# A minibinder against a TetR family transcriptional regulator

Our target is a TetR family transcriptional regulator, or possibly one domain of it: MTDPRAERTRARLREALLAECAERPLEEVSVAAVVRRAGLGRATFYLHYTDLHALAVDACAEVVRDAVEALHAWRGVPDPAAPPPALTEFFTGIAPHTPLYRTLLREGGSGPLGDLLHHELRARSQRERELAGAPAAALIASAVASTFAGVLADWLHGLIDATPAAMASHAWRLLLSLHRTPLE

Our starting design is a 90-residue minibinder: PSDAESLKKQAKRMAEMHEKHAVKDPAIKARVKELIERLGEARTIEEGQAVWKQLQGLEDDEAVKHLLYYFAVIVEGDEPDLFDRLFLGR

The predicted pose of the binder on its target:
Amino acid sequence: MTDPRAERTRARLREALLAECAERPLEEVSVAAVVRRAGLGRATFYLHYTDLHALAVDACAEVVRDAVEALHAWRGVPDPAAPPPALTEFFTGIAPHTPLYRTLLREGGSGPLGDLLHHELRARSQRERELAGAPAAALIASAVASTFAGVLADWLHGLIDATPAAMASHAWRLLLSLHRTPLE
Amino acid sequence: PSDAESLKKQAKRMAEMHEKHAVKDPAIKARVKELIERLGEARTIEEGQAVWKQLQGLEDDEAVKHLLYYFAVIVEGDEPDLFDRLFLGR
């Protein structure tokens, strides 16, 4: 159940939280600073979120959702050598916020953000593969969601040493490899 | 295999996907079927490329968009040289 006014308020809070976290660690960010930046009141914040951690999860989830949507809306030939721009923009855009994402996405892809990412990516990938008439939609969608969440998490935690551009290239090739699996 | 043989094989696969495909608009479904048949009748890569361009013209339909995406991915995995020549112009 979505109230358009409530969603505009949450969007303002998400943007303000991310802007504050660009300047300092989440632990040093206050609700007061976030609501001041958003042009809102402290009471309004608590109508939507229990605490800053809950807002941070929602803000980071929206960044991931936007990237997933852009990737699925992308029109082009799926050339393994040429990742869609949205994927490169995603890794480049989140790299300065690595400390924030590390707290929300544990190694291996678990945690509150990981759970949301896996659930949503799996559901979307399955639907799109079914629309295409491609086989084994549920199995392949599960592999896509798990692989992406795990690789992203391990990169953020330093277990994978790569630039954001290299990560976009790697993730793209892995995604295509899973999509082309000929399970009949 | 000749280019014509590869195109015929891949068009059969695309037709099988299209039979399971969730395109609801009967006119679009029929047009896609016709274009897949033409793809299987193509004797050269250039003829295949021309058919592919017409299929791409139907990508405003979301189900067609996904059909084309997954077909191209499968061709890349099965016949990467055909993928390069048919879809990338190499």
């Amino acid at each position: 159940m979505t109230d358009p006014r409530a969603e505009r308020t949450r969007a303002r809070l998400r943007e303000a939280l991310l802007a504050e976290c660009a300047e300092r660690p989440l632990e040093e960010v206050s609700v007061a600073a976030v609501v001041r930046r958003a042009g809102l009141g402290r009471a309004t914040f608590y109508l939507h979120y229990t605490d800053l951690h809950a807002l941070a999860v929602d803000a980071c989830a929206e960044v991931v959702r936007d990237a997933v949507e852009a990737l699925h809306a992308w029109r082009g030939v799926p050339d393994p050598a040429a990742p869609p721009p949205a994927l490169t923009e995603f890794f480049t855009g989140i790299a300065p916020h690595t400390p924030l994402y590390r707290t929300l996405l544990r190694e291996g892809g678990s945690g509150p953000l990981g759970d949301l990412l896996h659930h949503e990516l799996r559901a979307r990938s399955q639907r799109e593969r079914e629309l295409a008439g491609a086989p084994a939609a549920a199995l392949i969608a599960s592999a896509v969601a798990s692989t992406f969440a795990g690789v992203l998490a391990d990169w953020l935690h330093g277990l994978i040493d790569a630039t954001p551009a290299a990560m976009a290239s790697h993730a793209w090739r892995l995604l295509l490899s899973l999509h082309r699996t000929p399970l009949e | 295999p000749s280019d014509a043989e590869s195109l015929k094989k891949q068009a059969k696969r695309m037709a099988e996907m299209h039979e399971k495909h969730a395109v609801k608009d009967p006119a679009i479904k029929a047009r896609v079927k016709e274009l897949i048949e033409r793809l299987g009748e193509a004797r050269t890569i250039e003829e295949g490329q021309a058919v592919w361009k017409q299929l791409q013209g139907l990508e405003d339909d979301e189900a067609v968009k996904h059909l084309l995406y997954y077909f191209a991915v499968i061709v890349e995995g099965d016949e990467p040289d055909l993928f390069d020549r048919l879809f990338l112009g190499r």

The site combines a target loop, Trp74 to Pro80, with helical surfaces around His72, Leu131 and His179. Every structure and binding outcome we discuss is a computational prediction, with nothing measured. Each candidate is built on the best design so far, the incumbent, and judged against it.

## p.Glu76Arg

We begin on binder helix 4, where Glu76 rests against target Pro80 and forms a salt bridge with target Arg180. In the prediction, p.Glu76Arg appears to impair binding severely. Arginine keeps the proline contact but loses the bridge, and its positive charge probably suits this spot poorly.

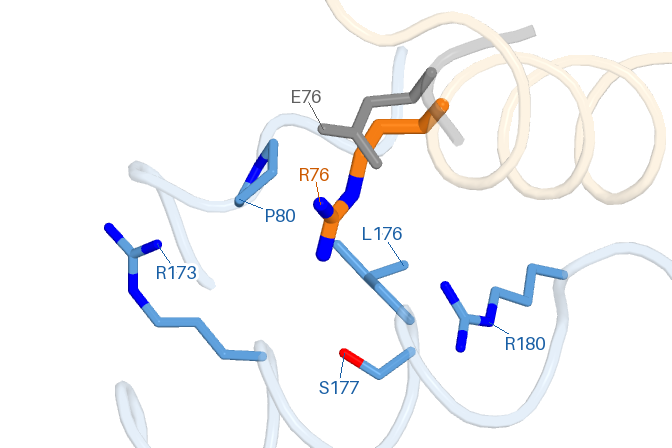
The p.Glu76Arg replacement near target Pro80 and Arg180, with the old side chain gray, the new one orange and target residues blue. These views use one predicted model apiece and draw its polar contacts as dashes; a bond that most other predictions lack is treated as absent in the text.

## p.Glu62Lys

Earlier in that helix, Glu62 lies against target Leu131. With the incumbent as the baseline, p.Glu62Lys sharply lowers predicted affinity. Lysine finds no steady partner, and binder Ala22 loses its backbone hydrogen bond and packing with Leu131. Reversing the charge near target Arg127 may unsettle the whole patch.

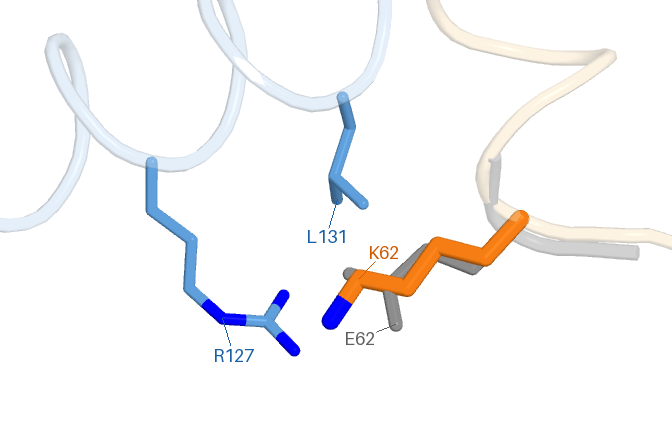
The p.Glu62Lys replacement with target Arg127 and Leu131.

## p.Asp78Glu

Binder Asp78, also on helix 4, has no lasting contact with the target. Compared with the incumbent, p.Asp78Glu is predicted to enhance affinity, so we carry it forward. Glutamate makes no steady contact either, although binder Phe83 now meets target Pro78. Glutamate generally favors helices more than aspartate does, so the benefit may be indirect.

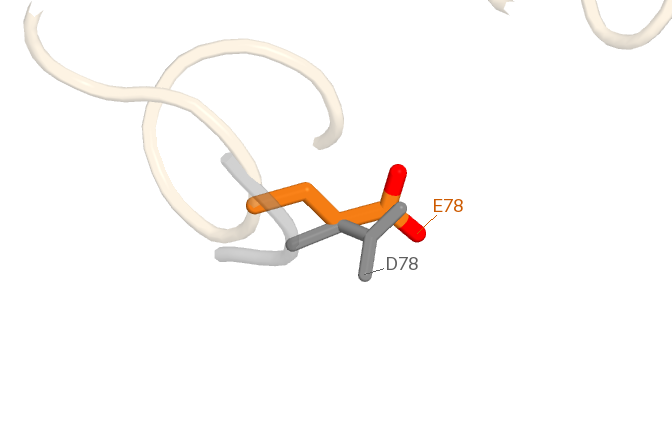
The p.Asp78Glu replacement, with no target residue near enough to draw.

## p.His21Ser/p.Lys65Arg

Binder His21 sits in a loop against target Leu131 and Ala132, while Lys65, on helix 4, hydrogen-bonds to the backbone of target His72. The binder carrying p.His21Ser/p.Lys65Arg outperforms the incumbent in predicted binding and takes its place.

Serine only grazes the target. Arginine keeps the hydrogen bond and packs against target Ala73 and Arg75, despite the latter's like charge. Less bulk in the loop or more packing from the helix could help, but we cannot assign the credit.

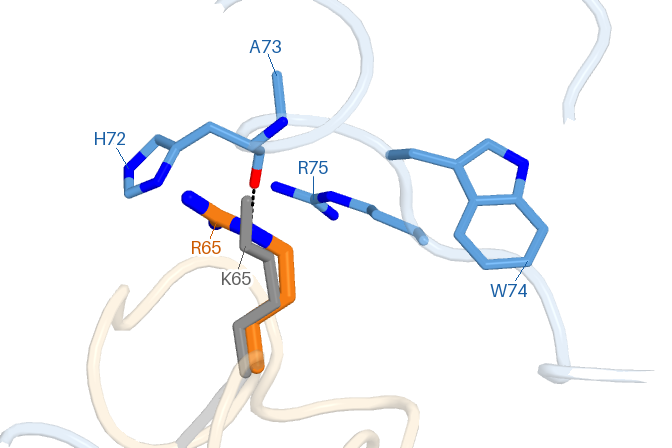
The p.Lys65Arg replacement with target His72, Ala73 and Arg75.

## p.Glu62Arg

In our new incumbent, binder Glu62 hydrogen-bonds to target His72, touches Leu131 and forms a salt bridge with Arg127. My read on the prediction for p.Glu62Arg is a probable loss in affinity. Arginine keeps Leu131 and pairs with target Glu128, but gives up His72 and Arg127 and approaches the positive target Arg124. As with lysine, the charge seems mismatched.

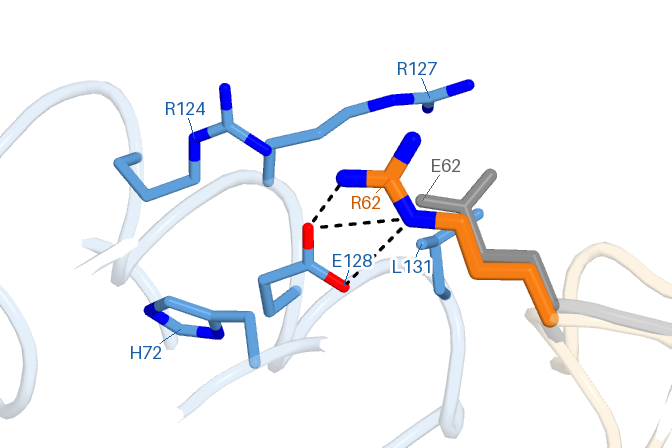
The p.Glu62Arg replacement among target Arg124, Arg127 and Glu128.

## p.His66Val

One turn along, binder His66 hydrogen-bonds to target His72 and packs against it, Glu128 and Leu131. In the model, p.His66Val appears to leave binding essentially unchanged, and the incumbent stays. Valine touches target Glu128 and Ala132 without the hydrogen bond, which suggests that bond is dispensable.

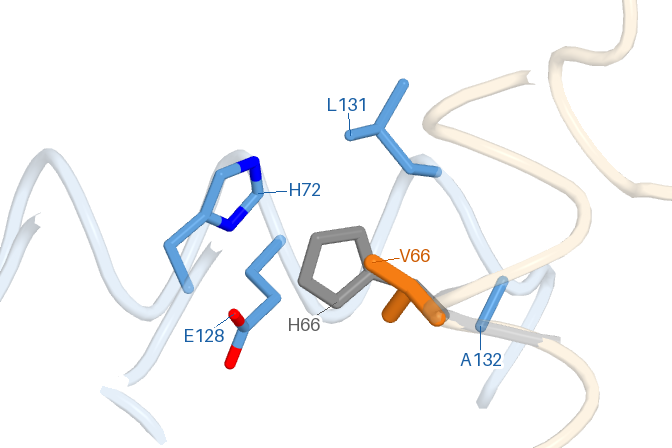
The p.His66Val replacement with target His72, Glu128 and Ala132.

## p.Arg65Gly

Binder Arg65, remember, bonds to the backbone of target His72 and leans on Ala73 and Arg75. Against the incumbent, p.Arg65Gly keeps predicted affinity near baseline, and we leave it aside. Glycine hardly reaches Arg75, and binder Asp60 loses its salt bridge to that residue. Relief from charge repulsion may offset the losses, or this side chain may simply contribute little.

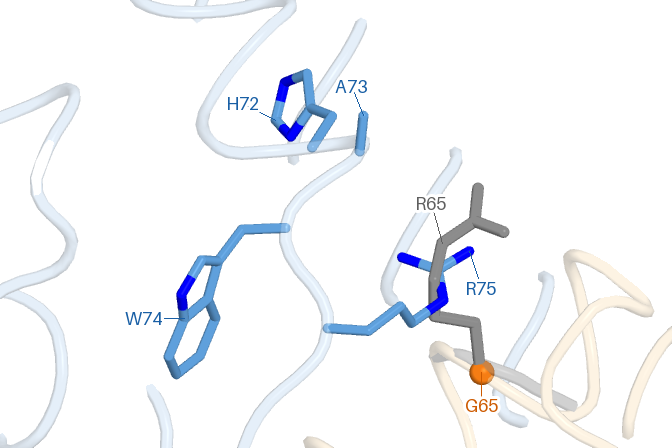
The p.Arg65Gly replacement beside target His72 through Arg75.

## p.Phe83Met

Now to binder helix 5, where Phe83 covers target Val77, Pro78 and Asp79. Compared with the incumbent, p.Phe83Met is predicted to reduce affinity. Methionine only brushes this loop. It is hydrophobic too, but a flexible chain probably cannot supply the ring's broad packing surface.

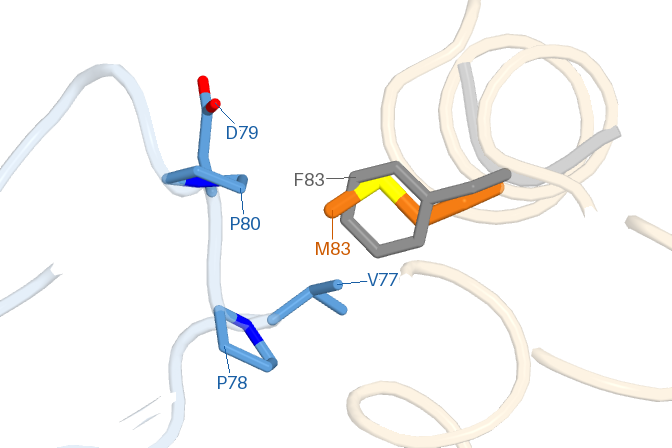
The p.Phe83Met replacement along target Val77 through Pro80.

## p.Leu67Val/p.Phe83Met

This candidate combines that replacement of the loop-covering Phe83 with one at binder Leu67, on helix 4 and scarcely touching target Ala132. Carrying p.Leu67Val/p.Phe83Met, the binder underperforms the incumbent in predicted binding. Valine packs against Ala132, but methionine holds only target Asp79. The missing ring could account for the loss, and valine does not make up for it.

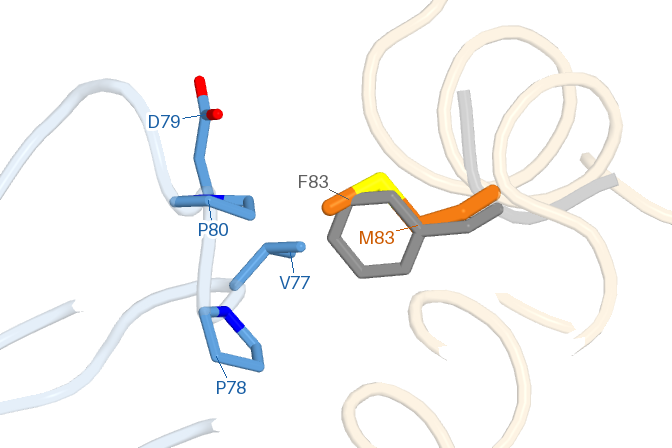
The p.Phe83Met half of the pair, with target Val77 through Pro80.

## p.Tyr70Ser/p.Phe87Val

Binder Tyr70, on helix 4, reaches target Arg129, Ala132, Ala134 and His179, while Phe87, on helix 5, rests on target Val77. I read the prediction for p.Tyr70Ser/p.Phe87Val as a probable drop in affinity. Both smaller side chains make only glancing contact, and binder Arg65 and Tyr69 lose their hydrogen bonds to the target. Lost aromatic packing is the likely cause, though we cannot apportion it between the replacements.

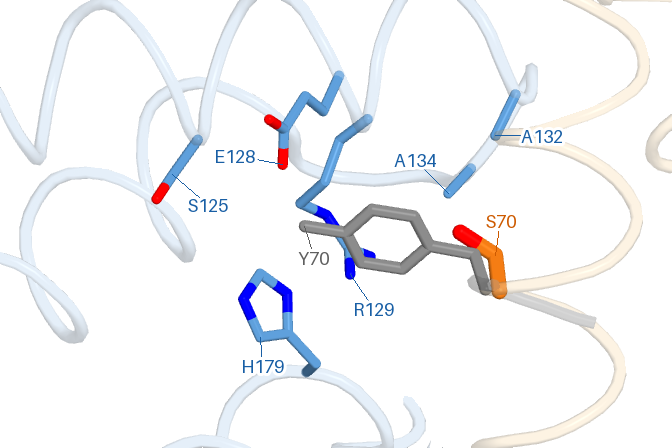
The p.Tyr70Ser replacement with target Arg129, Ala132, Ala134 and His179.

## p.Gln56His

Binder Gln56, on helix 3, has no steady target partner. In the prediction, p.Gln56His appears to have no real effect on binding, so we keep glutamine. Histidine just skims target Arg75, presumably too lightly to matter.

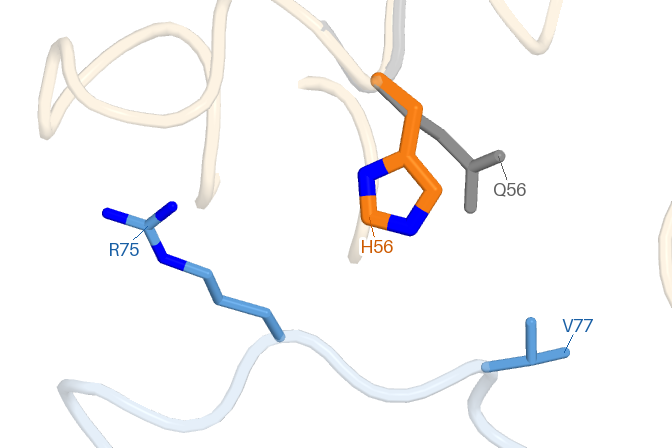
The p.Gln56His replacement near target Arg75 and Val77.

## p.Tyr69Phe

On helix 4, binder Tyr69 packs against target Trp74, Pro78, Leu176 and His179, and hydrogen-bonds to that histidine. With the incumbent as the baseline, p.Tyr69Phe holds predicted affinity about level and is not adopted. Phenylalanine meets target Pro78 and Trp172, while binder Tyr70 gains a hydrogen bond to target Glu128. The hydroxyl at position 69 seems optional.

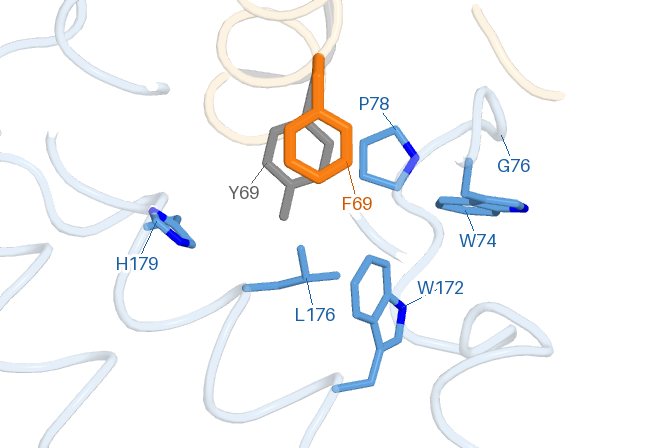
The p.Tyr69Phe replacement with target Pro78, Trp172 and His179.

## p.His66Tyr

We return to binder His66, set against target His72, Glu128 and Leu131. Compared with the incumbent, p.His66Tyr is predicted to preserve affinity, so histidine stays. Tyrosine hydrogen-bonds to both His72 and Glu128 and extends its packing to target Ala132. Taken with valine, this suggests a tolerant position where extra contacts bring little.

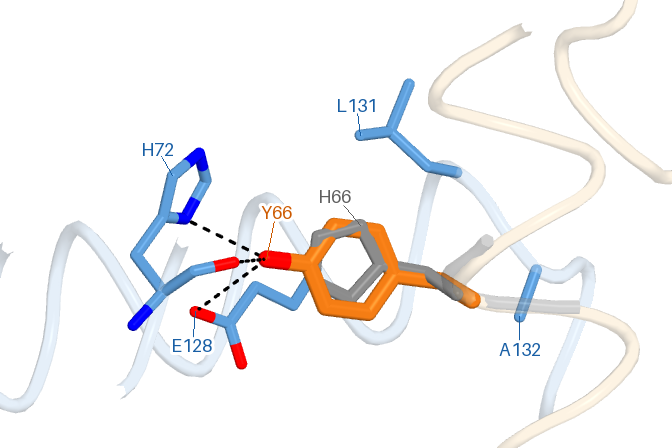
The p.His66Tyr replacement with target His72, Glu128, Leu131 and Ala132.

## p.Glu62Asp

Binder Glu62 engages target His72, Arg127 and Leu131. The binder carrying p.Glu62Asp roughly matches the incumbent in predicted binding, without displacing it. The shorter aspartate loses the salt bridge and only grazes His72 and Leu131. Since lysine and arginine both fare worse, the sign of the charge probably matters more than any particular contact.

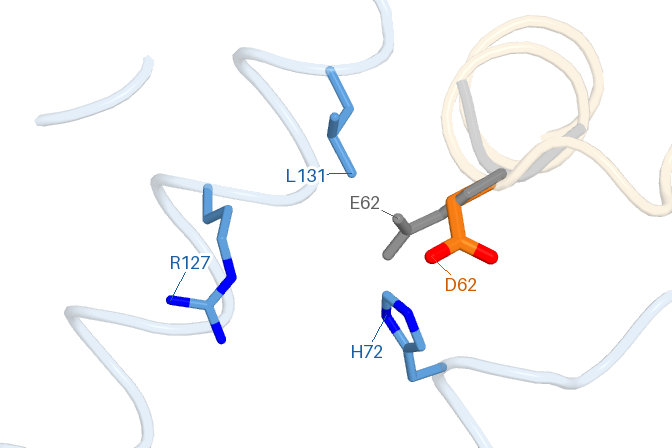
The p.Glu62Asp replacement with target His72, Arg127 and Leu131.

## p.Ser21Ala/p.Glu59Leu

Both positions lie in binder loops, Ser21 lightly touching target Leu131 through Gly133 and Glu59 resting against target Arg75. My read on p.Ser21Ala/p.Glu59Leu is probably a large loss in predicted affinity. The model cannot place this candidate reliably, so we have no contacts to interpret. Removing an acid beside Arg75 might hurt, as might losing serine's hydroxyl, but neither is tested alone.

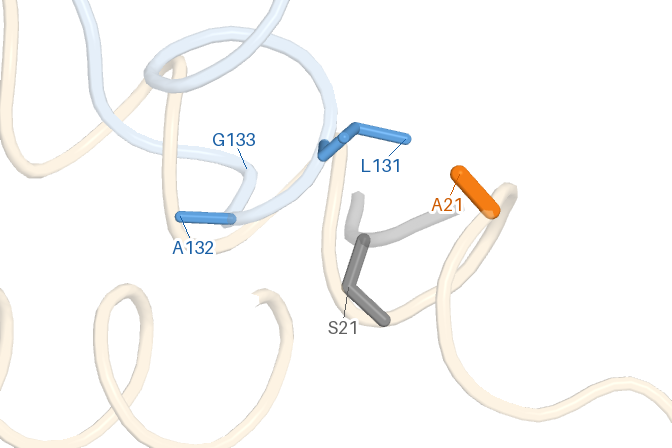
The p.Ser21Ala replacement, laid onto the incumbent's pose, with target Leu131 through Gly133.

## p.Tyr70Phe/p.Glu79Gln

Binder Tyr70 contacts target Arg129, Ala132, Ala134 and His179, whereas binder Glu79, in a loop, has no steady partner. In the model, p.Tyr70Phe/p.Glu79Gln appears to make little difference to binding, and the incumbent stands. Phenylalanine keeps most of that packing, trading Ala134 for target Glu128, and glutamine remains unengaged. The ring without its hydroxyl seems sufficient.

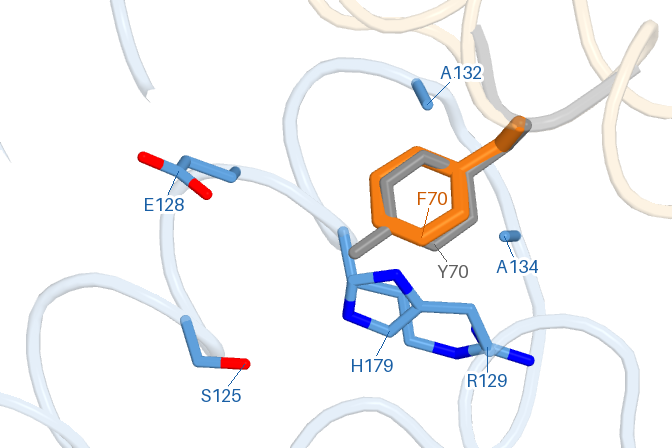
The p.Tyr70Phe replacement with target Glu128, Arg129, Ala132 and His179.

## The resulting design

Our best design carries p.His21Ser/p.Lys65Arg/p.Asp78Glu: PSDAESLKKQAKRMAEMHEKSAVKDPAIKARVKELIERLGEARTIEEGQAVWKQLQGLEDDEAVRHLLYYFAVIVEGEEPDLFDRLFLGR

It is predicted to bind far better than the starting design, with a confidently modelled interface.

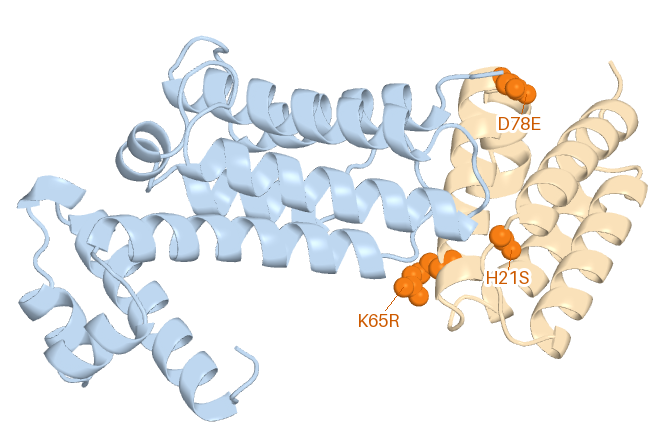
The final complex, target pale blue and binder pale orange, with side chains that differ from the start as orange spheres.

## What this target wants

The predictions favor acids facing the target's arginines: glutamate at binder position 76 for Arg180, and glutamate or aspartate at 62 near Arg127. They also favor aromatic packing, with phenylalanine at binder position 83 over the target loop and tyrosine or phenylalanine at 69 and 70 near target His179. Binder positions 56, 65 and 66 tolerate the alternatives tried, while glutamate at 78 seems to help indirectly.

On these predictions, avoid positive charge at binder positions 62 and 76, and methionine at 83. Ser21, Glu59 and the rings at 70 and 87 are also worth keeping in the binder, though that evidence comes only from paired replacements.